# Antibody substitutions against a Thermoplasmata peroxidase

The target is a peroxidase from Thermoplasmata, possibly a single domain: MIKDYRSVELPERLKAMISYAFELTKTPWEMKEEDVFSLKNTGFSDADILAINLIISYFNFVNRIALGLGVEFTGDEVTGYRY

The starting antibody Fv, numbered sequentially along each chain: VH: DVQLQESGPSLVKPSQTLSLTCSVTGDSVTNGNWSWIRKFPGNRLEYMGYVDIDGYTYYNPSLKSRISITRDTSKNQYYLDLNSVTTEDTATYYCANYLYGYWGQGTLVTVSA VL: DIVLTQSPATLSVTPGNSVSLSCRASQSVKDFLHWYQQKSHESPRLLIKFADYLVSGIPSRFSGSGSGTDFTLSINSVETEDFGMYFCQQNYNSSLTFGGGTKLEIK

The predicted pose of the binder on its target:
Amino acid sequence: MIKDYRSVELPERLKAMISYAFELTKTPWEMKEEDVFSLKNTGFSDADILAINLIISYFNFVNRIALGLGVEFTGDEVTGYRY
Amino acid sequence: DVQLQESGPSLVKPSQTLSLTCSVTGDSVTNGNWSWIRKFPGNRLEYMGYVDIDGYTYYNPSLKSRISITRDTSKNQYYLDLNSVTTEDTATYYCANYLYGYWGQGTLVTVSA
Amino acid sequence: DIVLTQSPATLSVTPGNSVSLSCRASQSVKDFLHWYQQKSHESPRLLIKFADYLVSGIPSRFSGSGSGTDFTLSINSVETEDFGMYFCQQNYNSSLTFGGGTKLEIK
């Protein structure tokens, strides 16, 4: 859990998280030490960064399972999953 | 309503340790990153380092062997120690939480014999 | 380390005209580039975060653009209170470097 929730709502911290999430999702082999520092420099704790990484990794894990097993969505099935 | 105020000596002799205090009111030094930045004669700014929410420190590599940043949460203060100063360390020193736009007024520290 | 090179070093302008200030990074800093104003005997004042996000309370005549290595601060219709130093700063890596600054002065 993020320790200071006021910090998470700031646009600059959101931009840093989104940049990190995009690279970790699309080009994980290009992750660098700078990507971690870019989060630290916006005020995230080490615990926050671990949580951010785990959340992103969880969604990638689920997505890769679904794609790897050939799960297909129709309009009704997509609606049911979303709620 | 957040205020930062630098305090410490205005004159330091070469080879001594420069020690400064930042007193923070209106917010806690445990919220976010609390920084030291200096401005040299000639208008060059240098980021020195910060202490983070957990009390870990991150320093500019060019200063890493000489710099220490600490905090005292009971006093709501954080500190700069810069060892082995030379005349090249003469600058105006700022404490800041720059992501939130909080800066101290700055204190000029002169290093001379 | 990431070097930020600002140009021009000095920019003279008549109030009412518009200007653009350049900041070039030696390597990509993505969007992690910020702009500050510092007037004589004052602390730096944050104008723009993350290349193009205007800080609350900063006049809308200021704007920022760019990403990666090339960044621009624009001031439409410069006012007399805008004269002073302007710095770019990156917080992408651990060195958090500043540019050398651009002095904006009255023509």
């Amino acid at each position: 859990m993020i320790k200071d929730y006021r910090s998470v709502e700031l646009p600059e911290r959101l931009k840093a998280m989104i940049s990190y999430a995009f690279e970790l999702t699309k080009t994980p082999w290009e992750m660098k030490e700078e990507d971690v520092f870019s989060l630290k420099n916006t005020g995230f704790s080490d615990a926050d960064i671990l949580a951010i990484n785990l959340i992103i990794s969880y969604f990638n894990f689920v997505n890769r399972i679904a794609l790897g097993l050939g799960v297909e969505f129709t309009g009704d099935e997509v609606t049911g999953y979303r709620y | 309503d957040v205020q930062l105020q630098e305090s410490g000596p205005s004159l330091v002799k070469p080879s001594q340790t420069l020690s400064l205090t930042c007193s923070v009111t209106g917010d806690s030094v445990t919220n976010g990153n609390w920084s030291w930045i200096r401005k040299f004669p000639g208008n060059r700014l240098e980021y020195m380092g910060y202490v983070d929410i957990d009390g870990y420190t991150y320093y500019n590599p060019s200063l890493k062997s000489r710099i220490s940043i600490t905090r005292d949460t009971s006093k709501n203060q954080y500190y700069l120690d810069l060892n082995s100063v030379t005349t090249e360390d003469t600058a105006t020193y700022y404490c800041a939480n720059y992501l939130y736009g909080y800066w101290g007024q700055g204190t000029l520290v002169t290093v001379s014999a | 380390d990431i070097v930020l090179t600002q140009s021009p070093a000095t920019l003279s302008v008549t109030p009412g005209n518009s200007v653009s200030l350049s900041c070039r990074a030696s390597q990509s800093v993505k969007d992690f580039l910020h702009w500050y104003q510092q007037k004589s005997h004052e602390s730096p004042r944050l104008l723009i975060k993350f290349a193009d996000y205007l800080v609350s309370g900063i006049p809308s005549r200021f704007s920022g653009s760019g990403s990666g290595t090339d960044f621009t601060l624009s001031i439409n219709s410069v006012e007399t209170e805008d004269f002073g130093m302007y710095f770019c700063q990156q917080n992408y890596n651990s060195s958090l470097t500043f540019g050398g600054g651009t002095k904006l002065e009255i023509k």

All structures and effects here are computed predictions, and none has been tested experimentally.

## Step 1: serine in place of light-chain Asn91

In CDR-L3, Asn91 rests against target Asn41 and hydrogen-bonds to it through its own backbone. How does a smaller side chain fare?

Prediction: Predicted affinity rises, and this design becomes the incumbent. Ser91 keeps the backbone bond, while heavy-chain Tyr50 gains one to the backbone of target Asn41. Serine may let the partners settle closer.

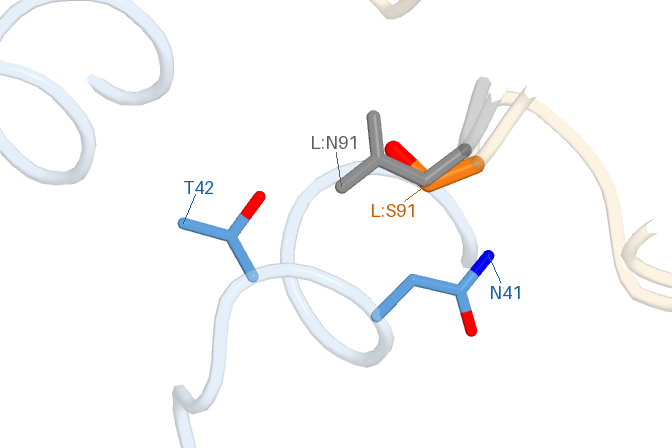
Serine in place of light-chain Asn91 near target Asn41 and Thr42, with the old side chain gray, the new orange and target residues blue. Throughout, dashed lines are the polar contacts of just the one model drawn; the text follows the consensus of the predictions, so the two can differ.

## Step 2: leucine in place of heavy-chain Asp54

Asp54, in CDR-H2, hydrogen-bonds to target Ser45. What does a hydrophobic residue do here?

Prediction: Predicted affinity falls sharply, and no reliable complex emerges. Leucine's side chain cannot hydrogen-bond and probably suits this polar target loop poorly.

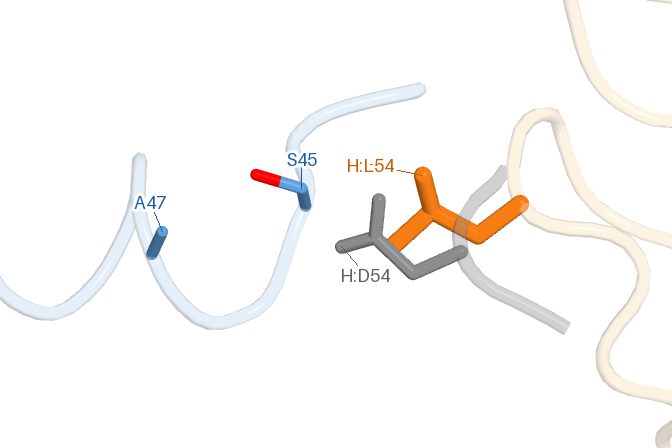
Leucine in place of heavy-chain Asp54, near target Ser45 and Ala47.

## Step 3: leucine in place of light-chain Phe32

Phe32, in CDR-L1, lies against target Ala16 and Ser38. Does the ring matter?

Prediction: The substitution is predicted to be very harmful, leaving the binding geometry uncertain. A broad ring probably covers these small helical residues better than a branched chain.

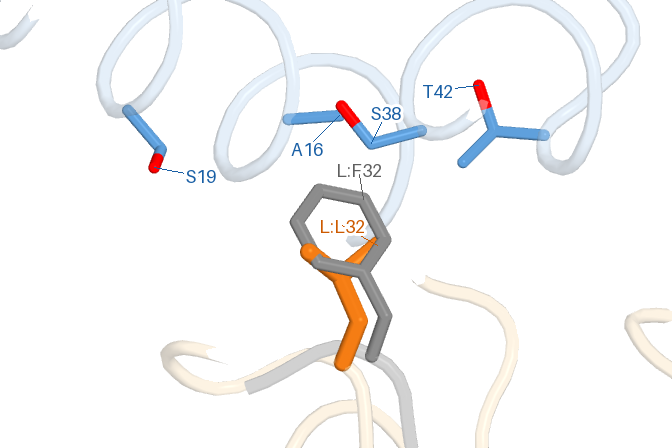
Leucine in place of light-chain Phe32, near target Ala16, Ser19, Ser38 and Thr42.

## Step 4: glutamine in place of heavy-chain Leu99, valine in place of light-chain Phe32

Leu99, in CDR-H3, touches target Thr42, and Phe32 covers target Ala16 and Ser38. What follows when both change?

Prediction: Predicted affinity falls. Gln99 still reaches Thr42, but Val32 loses Ala16. Heavy-chain Tyr50 releases target Lys40 and Asn41, although heavy-chain Asp52 gains a salt bridge to Lys40. Step 3 makes the missing ring the likelier cause.

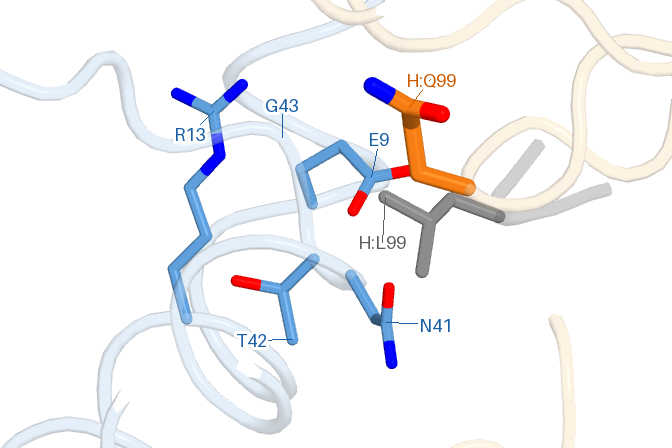
Glutamine in place of heavy-chain Leu99, near target Arg13, Asn41 and Thr42.

## Step 5: phenylalanine in place of heavy-chain Tyr56, asparagine in place of heavy-chain Leu99

Tyr56, in CDR-H2, grazes target Asp46, while Leu99 meets target Thr42. How much do they contribute?

Prediction: The pair is predicted to be harmless, and the incumbent stays. Phe56 still grazes Asp46, and Asn99 brushes target Glu9 and Glu12. Neither the hydroxyl nor the leucine seems essential.

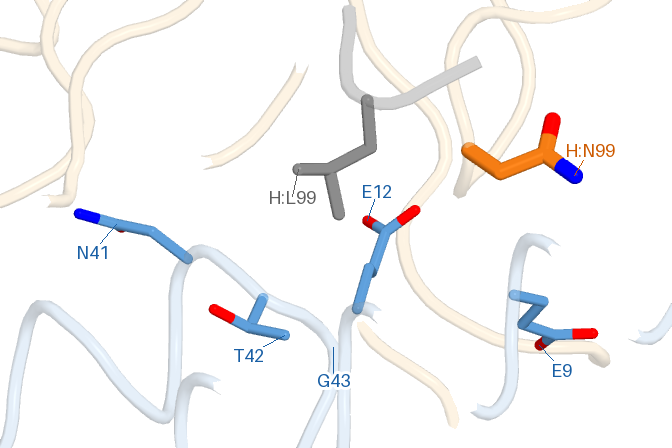
Asparagine in place of heavy-chain Leu99, near target Glu9, Glu12 and Thr42.

## Step 6: tryptophan in place of heavy-chain Tyr58 and Tyr98, proline in place of heavy-chain Tyr100, isoleucine in place of light-chain Phe32

Tyr58, in CDR-H2, hydrogen-bonds to target Lys40 and Asp46. In CDR-H3, Tyr98 bonds to the backbone of target Asn41 and Tyr100 touches target Leu10. Phe32 covers target Ala16 and Ser38. What does exchanging these aromatics do?

Prediction: Predicted affinity falls steeply, with no dependable pose. Losing Phe32 might suffice, but the causes cannot be separated.

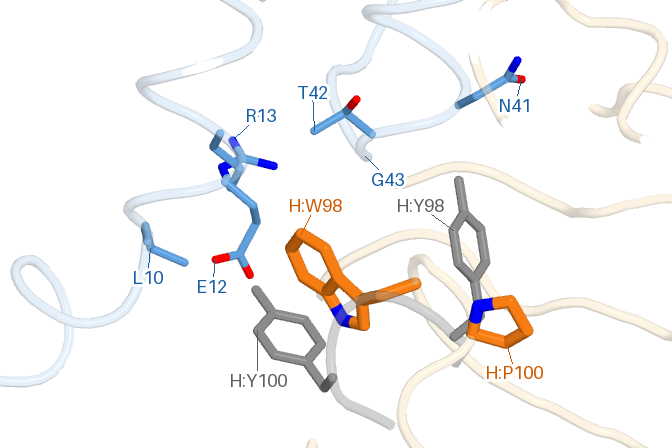
Tryptophan in place of heavy-chain Tyr98 and proline in place of Tyr100, laid onto the earlier pose near target Leu10 and Asn41.

## Step 7: valine in place of heavy-chain Ile53, glycine in place of light-chain Asn93

Ile53, in CDR-H2, contacts target Ser45. Asn93, in CDR-L3, touches target Glu34 and bonds through its backbone to target Asn41. What does trimming both do?

Prediction: The pair is predicted to be helpful and gives the new incumbent. Val53 retains Ser45, Gly93 retains the backbone bond, and light-chain Tyr92 now also presses against target Asp35. Glycine may ease the loop's fit, though either substitution could be responsible.

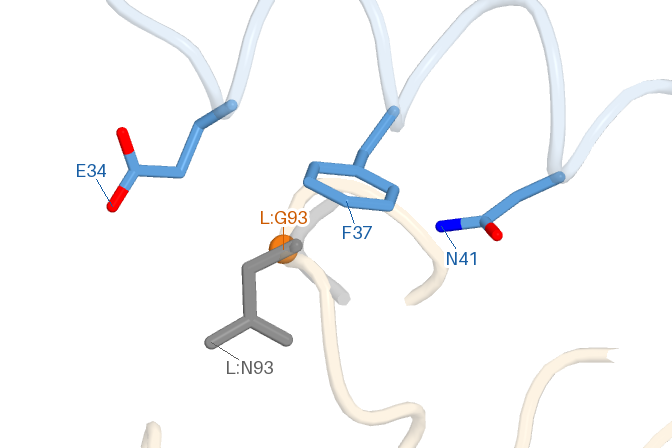
Glycine in place of light-chain Asn93, near target Glu34, Phe37 and Asn41.

## Step 8: glutamate in place of light-chain Ser94

Ser94, in CDR-L3, sits against target Phe37. How does a charge fare there?

Prediction: Predicted affinity holds steady, so the incumbent remains. Glu94 also contacts Phe37, perhaps with its carboxylate facing solvent.

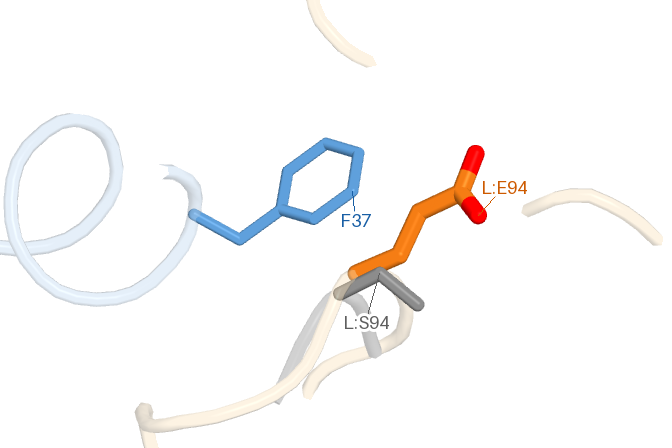
Glutamate in place of light-chain Ser94, beside target Phe37.

## Step 9: phenylalanine in place of heavy-chain Tyr50 and Tyr100, aspartate in place of light-chain Ser91, isoleucine in place of light-chain Tyr92

Tyr50, in CDR-H2, hydrogen-bonds to target Lys40 and Asn41, and Tyr100 skims target Ser7 and Glu12. Ser91 bonds to Asn41. Tyr92, in CDR-L3, covers target Glu34, Asp35 and Ser38, bonding to Asp35 and Ser38. What is the combined effect?

Prediction: The set is predicted to be harmful. Phe50 only leans on Lys40, and Ile92 keeps just a backbone bond to Ser38. Asp91 still bonds to Asn41, and Phe100 remains marginal. The lost tyrosine bonds plausibly explain the decline.

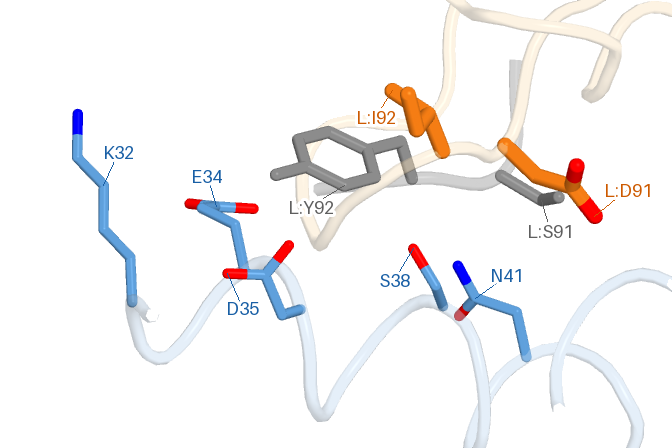
Isoleucine in place of light-chain Tyr92 and aspartate in place of Ser91, near target Asp35, Ser38 and Asn41.

## Step 10: serine in place of heavy-chain Asp54, phenylalanine in place of heavy-chain Tyr100, threonine in place of light-chain Gly93, methionine in place of light-chain Ser94

Asp54 now lies near the like-charged target Asp46, and Tyr100 skims target Ser7 and Glu12. Gly93 bonds to target Asn41, and Ser94 touches target Phe37. Which way does binding move?

Prediction: Predicted affinity falls. Ser54 only grazes target Ser45, Phe100 disengages, Thr93 adds contact with target Glu34, and Met94 keeps Phe37. Heavy-chain Tyr50 and Tyr98 lose bonds to the target backbone, which may outweigh removing the charge repulsion.

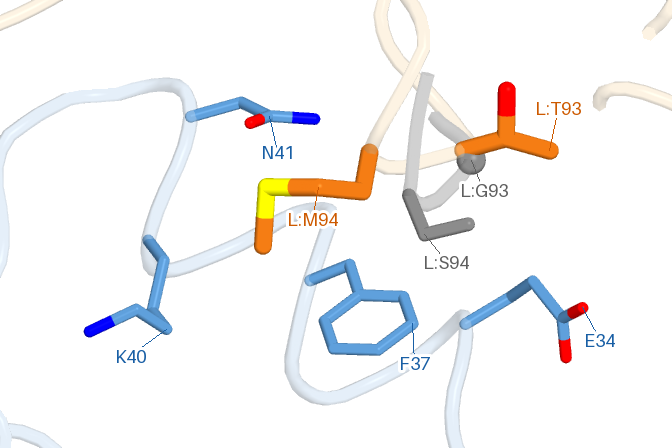
Threonine in place of light-chain Gly93 and methionine in place of Ser94, near target Glu34, Phe37 and Asn41.

## Step 11: aspartate in place of heavy-chain Asn31, threonine in place of light-chain Tyr92

Asn31, in CDR-H1, has no stable partner, whereas Tyr92 spans target Glu34, Asp35 and Ser38. How does this pair compare?

Prediction: It is predicted to be harmful. Asp31 reaches target Lys3, but Thr92 only brushes target Ser38 and Asn41. Threonine is probably too short to replace the ring.

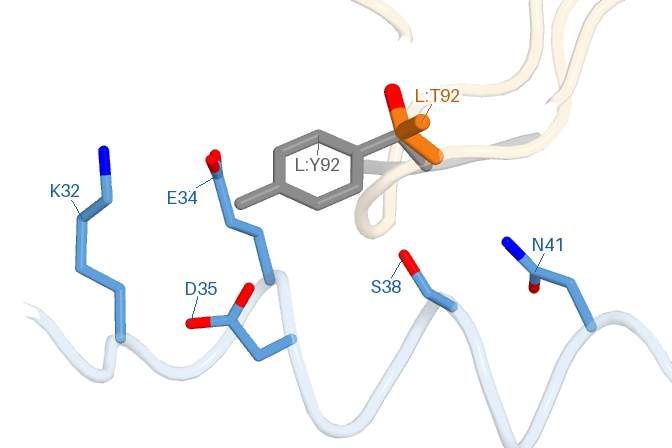
Threonine in place of light-chain Tyr92, near target Glu34, Asp35 and Ser38.

## Step 12: proline in place of heavy-chain Tyr98, glutamate in place of light-chain Tyr92

Tyr98 bonds to the backbone of target Asn41, and Tyr92 to target Asp35 and Ser38. What happens without these tyrosines?

Prediction: Predicted affinity falls. Pro98 makes no lasting contact. Glu92 bonds to Ser38 but sits near Asp35, where repulsion likely compounds the loss of the ring.

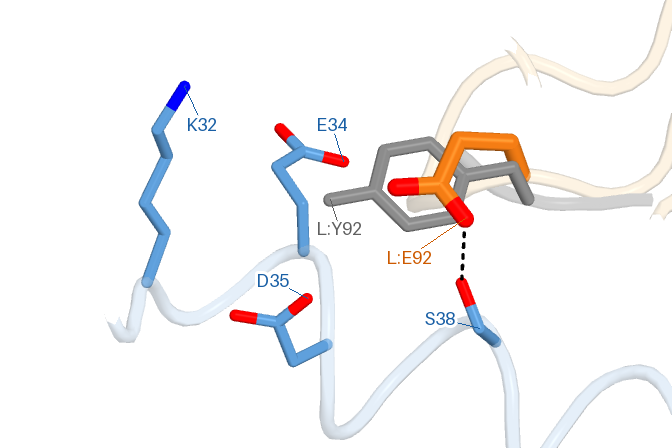
Glutamate in place of light-chain Tyr92, near target Glu34, Asp35 and Ser38.

## Step 13: serine in place of heavy-chain Asn31, aspartate in place of light-chain Tyr53, glutamate in place of light-chain Ser94, proline in place of light-chain Leu96

Asn31 lacks a steady partner. Tyr53, in CDR-L2, touches target Pro11. In CDR-L3, Ser94 meets target Phe37 and Leu96 meets target Asn41. What is the net result?

Prediction: The set is predicted to be harmless and is not carried forward. Asp53 forms a salt bridge with target Lys15, Glu94 and Pro96 keep their partners, and Ser31 stays free. Heavy-chain Val53 loses target Ser45, so gains and losses may cancel.

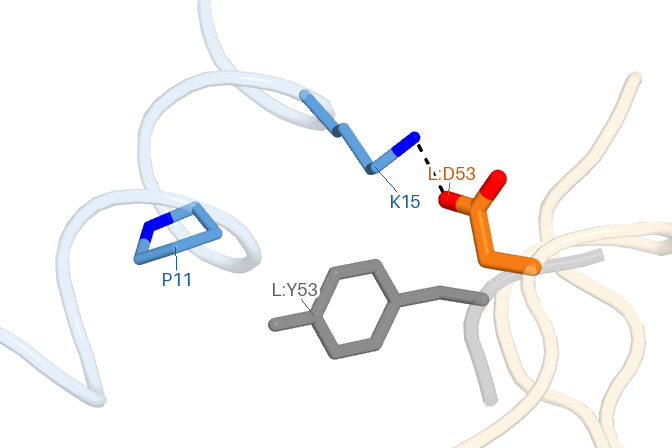
Aspartate in place of light-chain Tyr53, near target Pro11 and Lys15.

## Step 14: phenylalanine in place of heavy-chain Asn33, tryptophan in place of heavy-chain Asp52, histidine in place of light-chain Phe32, glutamine in place of light-chain Ser91

Asn33, in CDR-H1, bonds to the backbone of target Lys40 and Asn41, while Asp52, in CDR-H2, has no steady contact. Phe32 covers target Ala16, Ser19 and Ser38, and Ser91 bonds to Asn41. How does the interface respond?

Prediction: Predicted affinity falls drastically, and the complex cannot be placed reliably. Crowding around target Lys40 and Asn41 and the loss of Phe32 are both plausible causes.

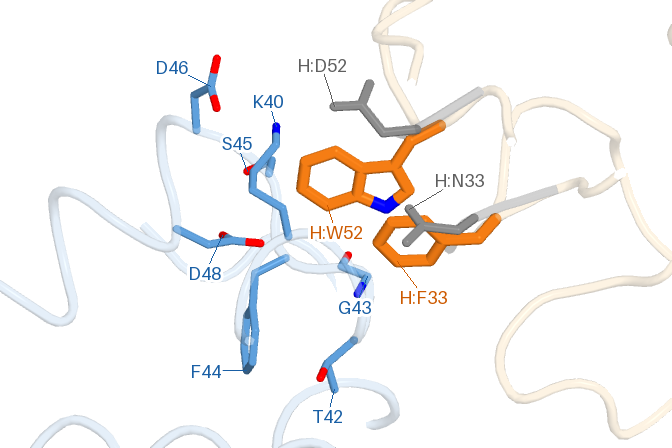
Phenylalanine in place of heavy-chain Asn33 and tryptophan in place of Asp52, laid onto the earlier pose near target Lys40, Ser45 and Asp46.

## Step 15: asparagine in place of light-chain Tyr53

Tyr53 rests on target Pro11. Does that contact count?

Prediction: Predicted affinity is essentially unchanged, and the incumbent stands. Asn53 just brushes target Glu12 and Lys15, suggesting that the ring contributes little.

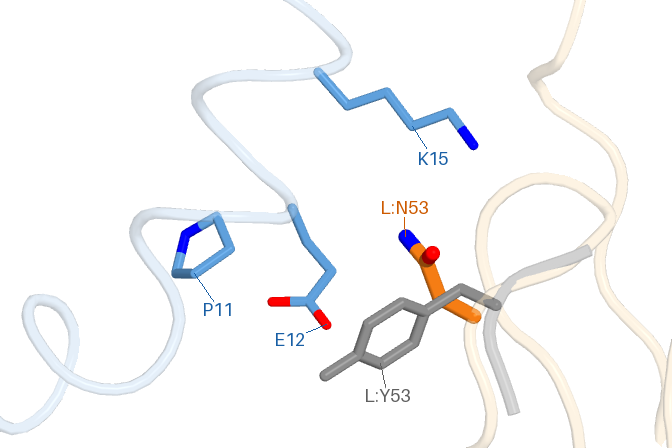
Asparagine in place of light-chain Tyr53, near target Pro11, Glu12 and Lys15.

## Step 16: asparagine in place of heavy-chain Gly32, threonine in place of heavy-chain Tyr98 and light-chain Tyr53, glutamate in place of light-chain Ser94

Gly32, in CDR-H1, grazes target Gly43, and Tyr98 bonds to the backbone of target Asn41. Tyr53 touches target Pro11, and Ser94 touches target Phe37. What do these substitutions do together?

Prediction: Predicted affinity rises, making this the incumbent. Thr53 hydrogen-bonds to target Lys15, though light-chain Asp52 loses its salt bridge there. Glu94 keeps Phe37, Asn32 lightly touches target Arg13, Thr42 and Gly43, and Thr98 disengages. Heavy-chain Asn31 gains a bond to Arg13, and heavy-chain Tyr100 one to the Thr42 backbone. Resettled heavy-chain loops may explain the gain, but no single substitution can be credited.

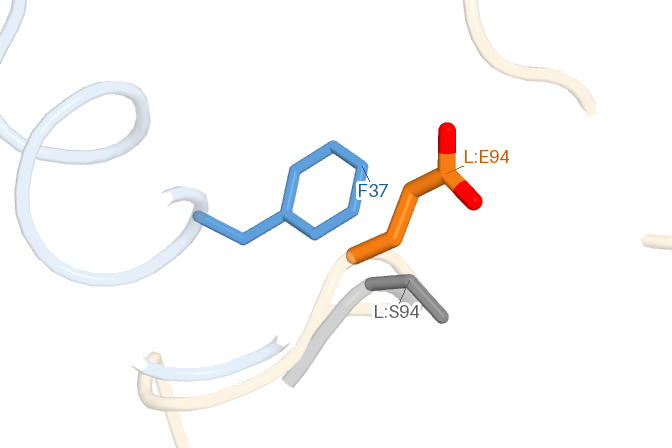
Glutamate in place of light-chain Ser94, beside target Phe37.

## The resulting design

The best design combines steps 1, 7 and 16, and its predicted affinity is far above that of the start: VH: DVQLQESGPSLVKPSQTLSLTCSVTGDSVTNNNWSWIRKFPGNRLEYMGYVDVDGYTYYNPSLKSRISITRDTSKNQYYLDLNSVTTEDTATYYCANTLYGYWGQGTLVTVSA VL: DIVLTQSPATLSVTPGNSVSLSCRASQSVKDFLHWYQQKSHESPRLLIKFADTLVSGIPSRFSGSGSGTDFTLSINSVETEDFGMYFCQQSYGESLTFGGGTKLEIK

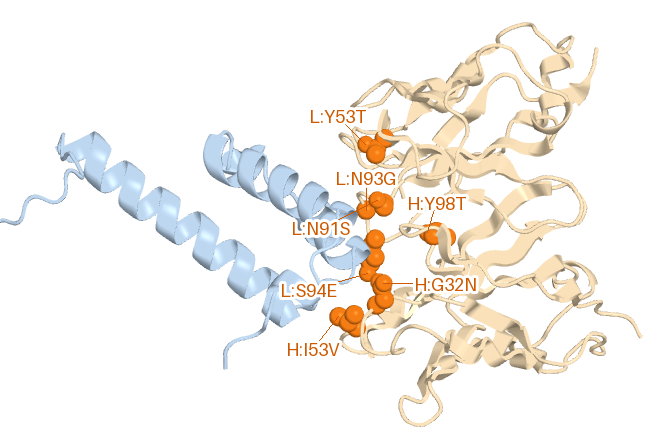
The final complex, with the target pale blue, the binder pale orange and side chains that differ from the start as orange spheres.

## What this target wants from a binder

The predictions favor phenylalanine at light-chain 32, over target Ala16, Ser19 and Ser38, and tyrosine at light-chain 92, against target Glu34, Asp35 and Ser38. Every variant replacing either ring fares worse.

Around target Lys40 and Asn41, they favor hydrogen bonding from heavy-chain Asn33 and from the backbone of small residues at light-chain 91 and 93. Heavy-chain Asp54 is worth keeping beside target Ser45. Salt bridges present in both the starting and final models join light-chain Lys30 to target Glu23 and Asp35, light-chain Lys49 to target Glu12, and heavy-chain Asp52 to target Lys40.

Light-chain 53 and 94 appear tolerant of polar or acidic residues. The predictions argue against leucine at heavy-chain 54 and, less directly, against an acid facing target Asp35 or added bulk around target Lys40 and Asn41.